# Reading the interface between a minibinder and YdgT

The target is the transcription modulator YdgT from Erwiniaceae.

Target sequence: MSIHDYLLKFRKVNNLESLEKLFDHLNYTLTEDSEIILMYRAADHRRAELASGGRLFDPGCVPKTLWHYVV

Starting minibinder sequence: IAEQIDRAVGGDDDDALIAVAVQLASEVRSLVNNYGLYDGAIDRAEQRKDGFKKAIKRHPRSFELVLAILRLLDRVEREVDRAEAAAN

This is the structural model for those sequences.
């Protein structure tokens, strides 16, 4: 799957609690490291979107200042 | 693998960096799953993994990519710890 495909999965939920449950499920079930990295990138992207109050950003377009809330 | 790491960390090719991270993760898991721990090969693979972690933290790259790679390597480290605990 692509990073955008994982991002669409995470965008179906709109709060951090639901996001972390979906993340935990995917983190448990995925076994291919290339897929895991794509999923991790998408999850962090969605965490940044939720930190912004739910504003949507294209992949690679998250403002640097929002990453302070994800780390 | 050291030369490949230097090129990936020093370059601007995100796919190459991901490929190195995946290769290091696969190497560590393969050694833990298929070899005994007494020949030092796992220690050398983990040293390469740790060197890679330090290198990407010092080099300016996309923060989102670096964070995802570090999360993968932390996952691999926990898998090794779990496997070592189970061997007792």
């Amino acid at each position: 799957m692509s990073i955008h495909d994982y991002l669409l999965k995470f965008r179906k939920v709109n709060n951090l609690e639901s996001l972390e449950k979906l993340f935990d499920h995917l983190n448990y079930t995925l076994t291919e490291d290339s897929e895991i990295i794509l999923m991790y990138r998408a999850a962090d992207h969605r965490r940044a979107e939720l930190a912004s109050g739910g504003r949507l950003f294209d992949p690679g377009c998250v403002p640097k200042t929002l990453w302070h809330y994800v780390v | 693998i050291a030369e490949q790491i230097d090129r990936a960390v020093g370059g601007d090719d995100d796919d190459a960096l991901i490929a190195v991270a995946v290769q290091l993760a696969s190497e560590v898991r393969s050694l833990v799953n298929n070899y005994g721990l007494y020949d030092g090969a796992i220690d050398r693979a983990e040293q390469r993994k740790d060197g890679f972690k330090k290198a990407i933290k010092r080099h300016p790259r996309s923060f989102e990519l670096v964070l995802a790679i570090l999360r993968l390597l932390d996952r691999v480290e926990r898998e090794v710890d779990r496997a070592e605990a189970a061997a007792n």

All structures and effects on binding here are computed, not measured, and reflect how a structure prediction model judges the interface.

## The scaffold and the contacts around target Asp33 and Asp44

The first mutant is V20F+E77L, and the modelled interface improves. Neither binder position, 20 in helix 2 or 77 in helix 4, has a steady contact with the target before or after, so contacts do not explain the gain. The larger or less polar side chains may alter the binder's own packing. This mutant becomes the incumbent, the design on which further substitutions are made and judged.

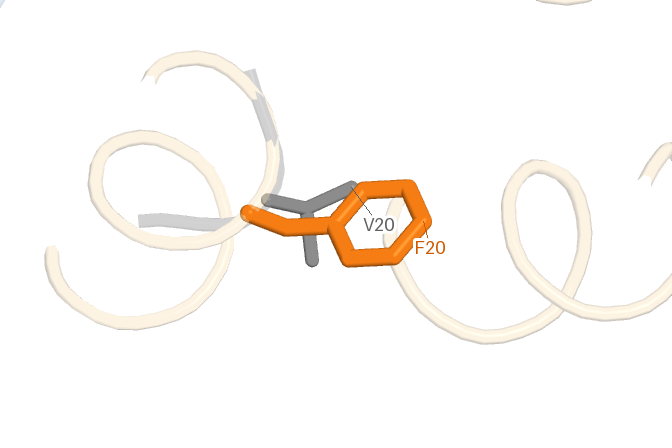
V20F, with no target residue near enough to draw; close-ups show the old side chain in gray, the new one in orange and any target residues in blue. Each close-up shows one of several predicted models, with close polar atoms joined by dashes; only those that persist from model to model count as bonds in the text.

With S26R+R75H, the predicted effect is strongly negative. In binder helix 2, Arg26 forms a salt bridge with target Asp33, which serine only grazed. In helix 4, His75 merely brushes target Phe23 and Asn27, giving up arginine's hydrogen bonds to Asn27 and the Leu30 backbone and its packing against Ile36. Either substitution could be responsible, and an added salt bridge evidently guarantees nothing.

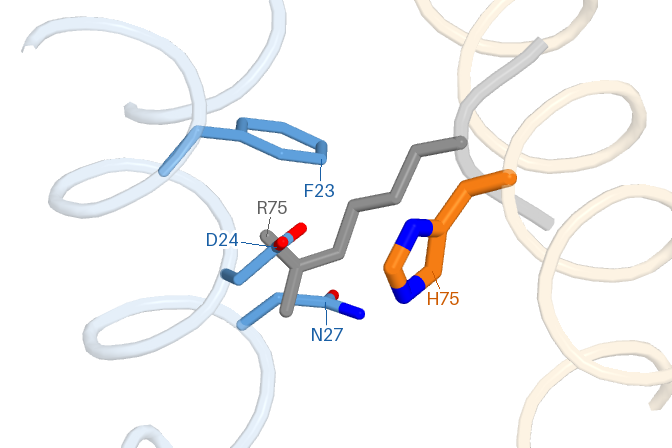
R75H beside target Phe23, Asp24 and Asn27, with the old binder laid onto the new pose.

L67S leaves the modelled interface essentially unchanged. Leu67 in binder helix 4 rests against target Asp44, whereas serine hardly reaches Asp44 or Val71. That packing seems to contribute little, but with nothing gained the incumbent keeps leucine.

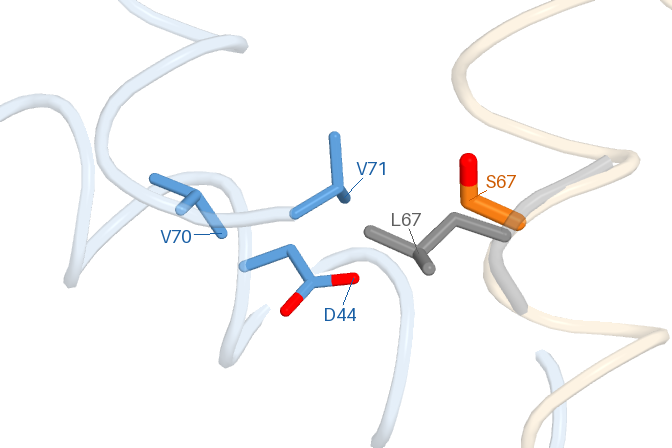
L67S near target Asp44, Val70 and Val71.

R29H+F63Y makes the modelled interface deteriorate sharply. Arg29 in binder helix 2 loses its salt bridge to target Asp33, which the shorter, mostly neutral histidine only skims. Binder Tyr63 lies against target Trp67 as phenylalanine did, while binder Leu67 loses its packing against target Asp44. The missing charge pair is a plausible cause, though the tyrosine may also contribute.

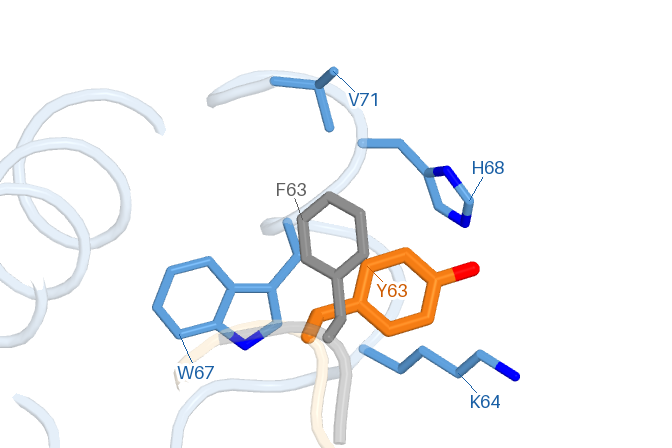
F63Y among target Lys64, Trp67, His68 and Val71.

For R71N, the predicted effect is strongly negative. Arg71 in binder helix 4 lies against target Tyr40 and Asp44 and forms a salt bridge with the latter, despite the like charge of target Arg47 nearby. With asparagine, the binder cannot be placed reliably. A short, neutral amide probably lacks the reach and charge this site needs.

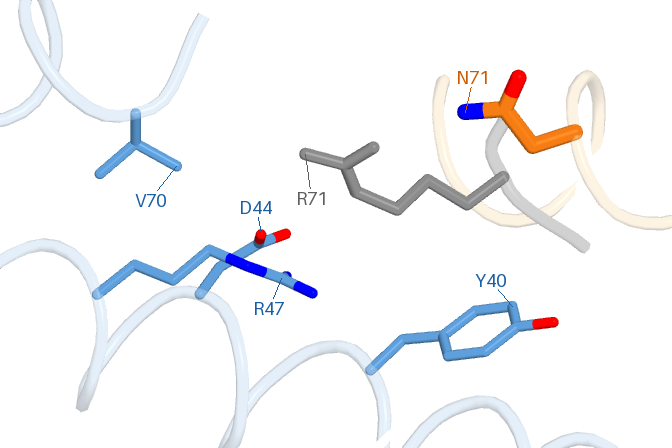
R71N laid onto the incumbent's pose, near target Tyr40, Asp44, Arg47 and Val70.

The mutant S26N+R29F+L72N causes a steep deterioration of the modelled interface. Its pose is uncertain, so only the old contacts offer clues. Phenylalanine cannot reproduce binder Arg29's salt bridge, and polar asparagine seems a poor substitute for binder Leu72, which covers target Asp33, Ile36 and Ile37. Binder Ser26 has little contact to lose, but its replacement cannot be excluded as a cause.

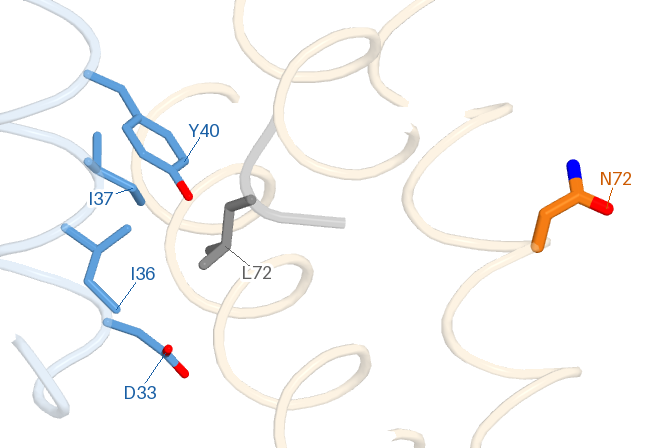
L72N laid onto the incumbent's pose, facing target Asp33, Ile36, Ile37 and Tyr40.

## From target Trp67 and Arg41 across to Asp33

F63Y+L67I has a large negative predicted effect, and no dependable binding mode emerges. In the incumbent, these helix 4 residues meet target Trp67 and Asp44, respectively. The added hydroxyl may be unwelcome, since both mutants carrying Tyr63 fare badly. However, isoleucine branches close to the backbone and could also disturb the helix.

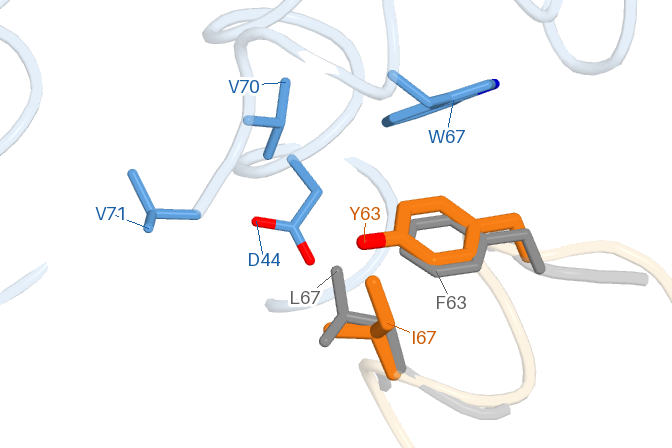
F63Y+L67I with target Asp44, Trp67, Val70 and Val71.

Under A25G+E64R, the modelled interface deteriorates severely, leaving the binder's placement unresolved. Glu64 in binder helix 4 pairs with target Arg41 and leans on Trp67, so arginine here would turn attraction into repulsion. Binder Ala25 only grazes target Asp33, but flexible glycine may loosen helix 2.

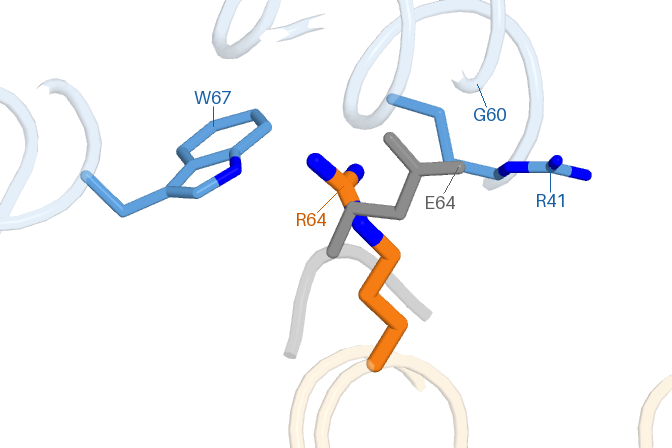
E64R laid onto the incumbent's pose, near target Arg41, Gly60 and Trp67.

The predicted effect of V22I+A68S is strongly negative. In binder helix 2, Ile22 contacts target Asp33 and Ile37, where valine met Asp33 and Ser34. In helix 4, Ser68 trades alanine's packing against target Arg41 for contact with Tyr40 and hydrogen bonds to Asp44. Both side chains grow, and the extra bulk may spoil a close fit despite the new bonds.

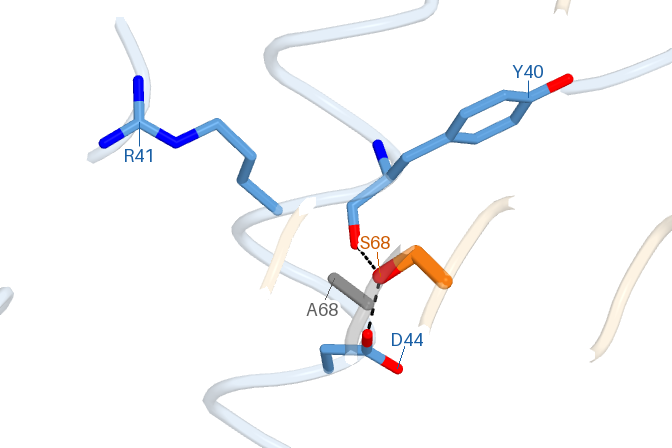
A68S beside target Tyr40, Arg41 and Asp44, with the old binder laid onto the new pose.

R29E alone makes the modelled interface deteriorate greatly. The binder's salt bridge to target Asp33 gives way to a close approach of negative charges. This single substitution shows that position 29 matters, and suggests that losing its positive charge also hurts the histidine and phenylalanine mutants. The incumbent still carries only V20F+E77L.

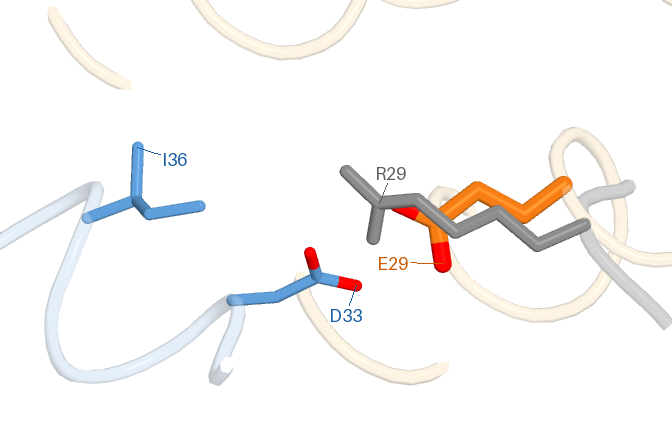
R29E next to target Asp33 and Ile36.

## The binder's N-terminus and the surface around target Ile37

With I1P, the predicted effect is positive. Neither isoleucine nor proline at the binder's N-terminus makes steady contact with the target. Elsewhere, binder Ile18 gains packing against target Ser34 and binder Leu65 against target Arg41, while binder Leu67 loses its packing against target Asp44. A small change in seating may account for the benefit, though how proline would cause it is unclear. Pro1 joins the incumbent.

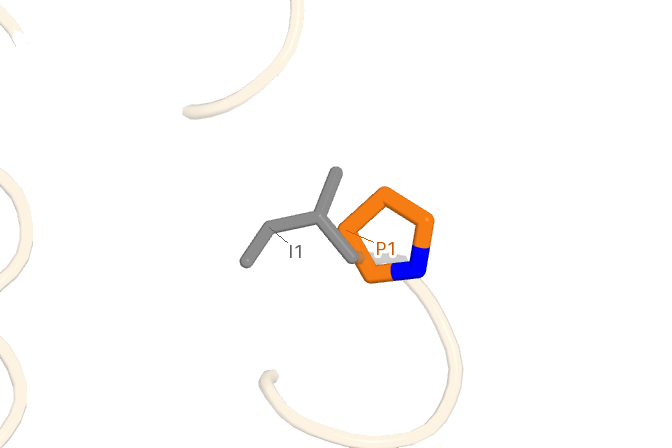
I1P, with the old binder laid onto the new pose and no target residue near enough to draw.

V22A+I42R+I56Q improves the modelled interface. Binder Ala22 only brushes target Asp33, Ser34 and Ile37, where valine pressed against Asp33 and Ser34, and binder Leu65 loses its contact with target Arg41. Positions 42 and 56 in binder helix 3 have no lasting target contact in either form. Less bulk at 22 may ease the fit, or polar residues may suit helix 3; the effects cannot be separated. All three substitutions are carried forward.

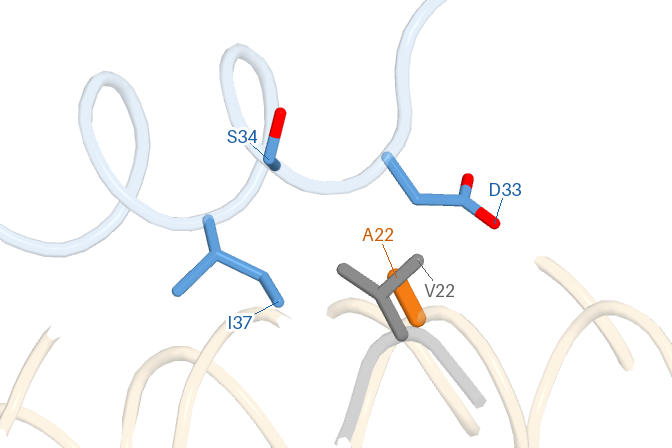
V22A opposite target Asp33, Ser34 and Ile37.

For A68F+I69V, the predicted effect is heavily negative, with no trustworthy pose. In the incumbent, Ala68 nestles among target Ile37, Tyr40 and Arg41, and its neighbour Ile69 also touches target Ile37. A phenyl ring probably cannot fit where a methyl group sits, and trimming position 69 may cost packing too.

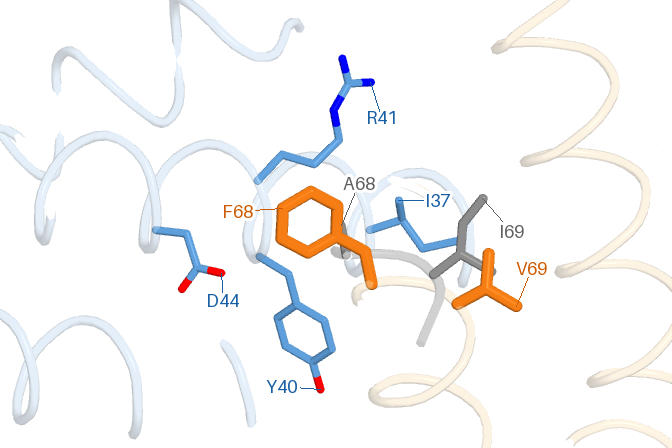
A68F+I69V with target Ile37, Tyr40, Arg41 and Asp44.

With A68Q on its own, the modelled interface deteriorates sharply. Glutamine keeps contact with target Tyr40 and Arg41 and adds a hydrogen bond to Asp44, but no longer packs against Ile37. Binder Ile18, Phe63 and Glu64 also lose packing against target Leu38, Trp67 and Arg41, respectively. Together with the serine and phenylalanine mutants, this suggests that side chains larger than alanine disturb the wider fit.

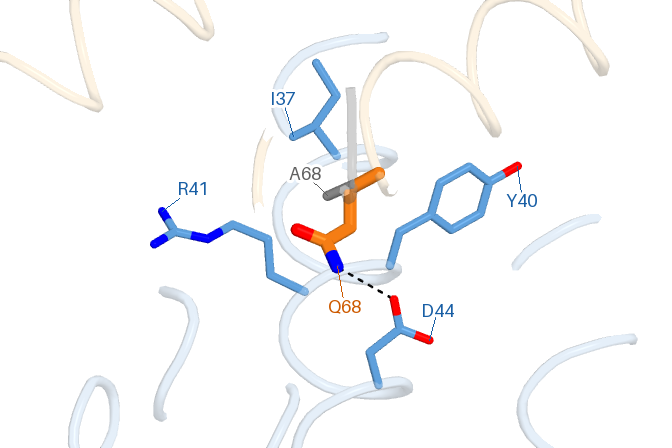
A68Q among target Ile37, Tyr40, Arg41 and Asp44.

## Binder helix 4 and the edge near target Asn27

S26K+E64V+R75S has a negative predicted effect. Binder Lys26, like serine, scarcely reaches target Asp33. Binder Val64 stays against target Trp67 but loses glutamate's packing and salt bridge with Arg41. Binder Ser75 gives up arginine's contacts with target Asn27, Leu30 and Ile36 and just skims Tyr40. Packing against target Ile37 and Leu38 also thins, so the cost cannot be assigned to one substitution.

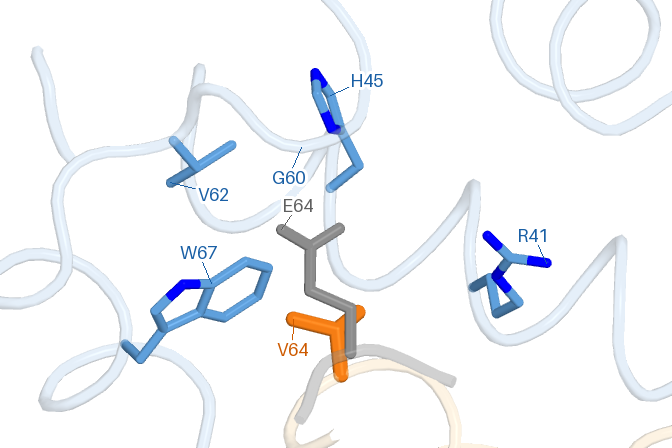
E64V near target Arg41, His45, Val62 and Trp67.

The predicted effect of L72M+R75H is roughly neutral. Binder Met72 retains leucine's contacts with target Asp33, Ile36 and Ile37 and extends to Tyr40. Binder His75 also settles against target Tyr40 instead of making arginine's hydrogen bonds, and binder Asp14 loses a salt bridge to target Arg41. The new packing may offset these losses. Tolerance of histidine here casts suspicion on S26R in the earlier pairing, although the backgrounds differ. The incumbent stays.

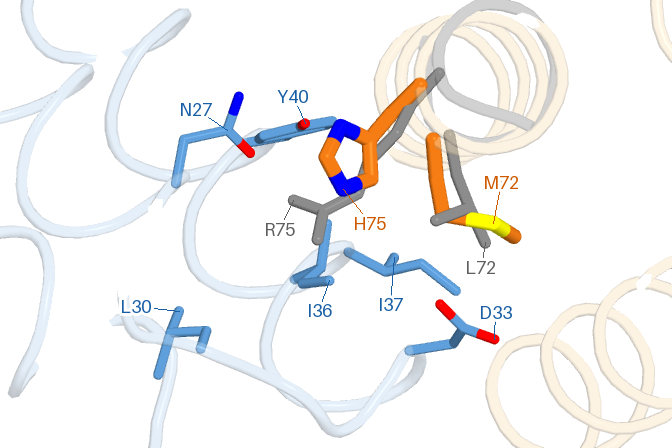
L72M+R75H with target Asn27, Leu30, Asp33, Ile36, Ile37 and Tyr40.

After A21G+R75T, the modelled interface holds about level. Position 21 in binder helix 2 only grazes target Ile37 either way. Binder Thr75 exchanges arginine's contacts for a hydrogen bond to target Tyr40. Binder Leu72 shifts from target Ile36 to Tyr40, and binder Ala22 gains packing against target Asp33. Again arginine appears replaceable when other contacts form, but neither substitution is kept.

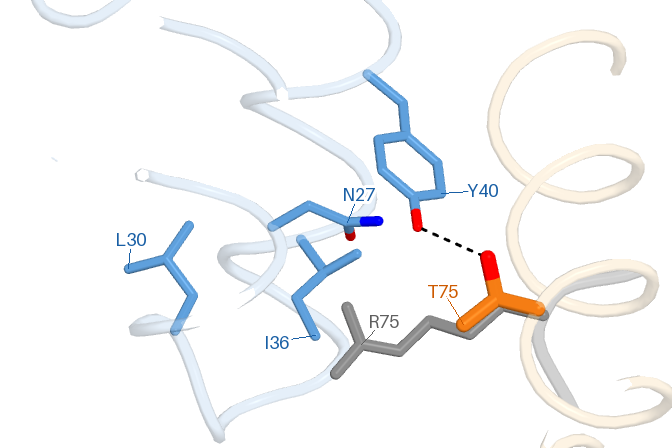
R75T near target Asn27, Leu30, Ile36 and Tyr40.

## Binder helices 1 and 3 and the loops

E3D+G51D makes no appreciable difference to the modelled interface. Binder position 3 in helix 1 and position 51 in helix 3 lack steady target contacts before and after. Shortening one acidic side chain and adding another seems tolerated here, and the incumbent is retained.

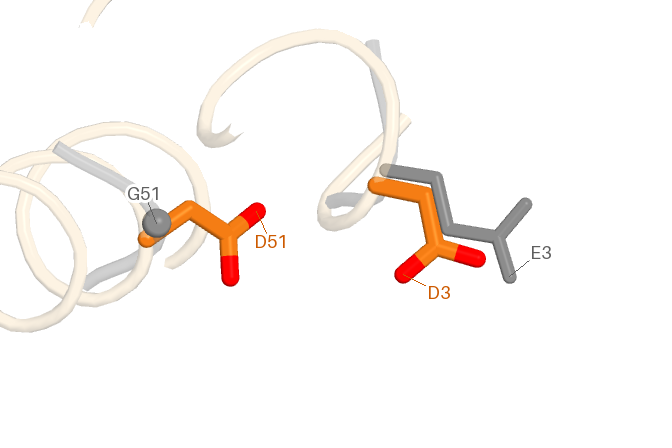
E3D+G51D, with no target residue close enough to show.

For P1N+Q4D+R61E, the predicted effect is about neutral. These substitutions, at the binder's N-terminus, in helix 1 and in a loop, make it more negatively charged without any of them engaging the target steadily. Proline at position 1 therefore seems dispensable in this combination. None is carried forward.

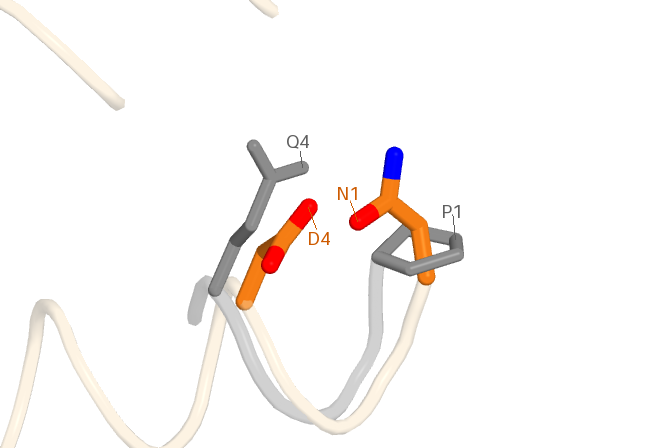
P1N+Q4D, with no target residue within drawing range.

## The whole interface

The best design overall carries I1P+V20F+V22A+I42R+I56Q+E77L, and its modelled interface is confidently predicted and greatly improved over the start.

Final sequence: PAEQIDRAVGGDDDDALIAFAAQLASEVRSLVNNYGLYDGARDRAEQRKDGFKKAQKRHPRSFELVLAILRLLDRVLREVDRAEAAAN

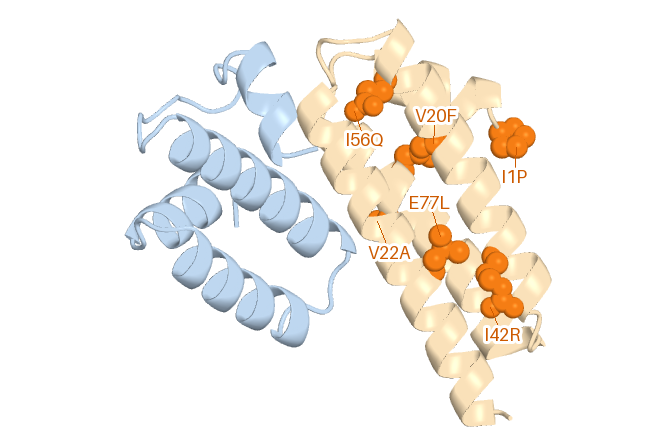
The final complex, with the target in pale blue, the binder in pale orange and side chains that differ from the start as orange spheres.

The predictions favor a binder whose helices 2 and 4 combine close packing with complementary charges. Single substitutions give the clearest evidence: long, positive side chains at binder Arg29 and Arg71 suit target Asp33 and Asp44, respectively, and small Ala68 fits among target Ile37, Tyr40 and Arg41. Combined mutants suggest, less firmly, keeping the binder's acidic Glu64 opposite target Arg41, its Phe63 against target Trp67, and leucine or methionine at 72 over target Ile36 and Ile37. Binder Ile18 and Ile69 complete the hydrophobic cover of target Ile37.

Binder position 67 tolerates serine, and position 75 accepts histidine or threonine in mutants that gain contact with target Tyr40. The retained substitutions lie away from steady target contact or, at binder position 22, reduce bulk, so their benefit is probably indirect.

The predictions disfavor reversing the charge at binder position 29, placing a short neutral residue at 71 and enlarging 68, even when that adds a hydrogen bond. Tyrosine at 63, loss of the acid at 64 and larger residues at 22 or 26 also warrant caution, although each appears only alongside other substitutions.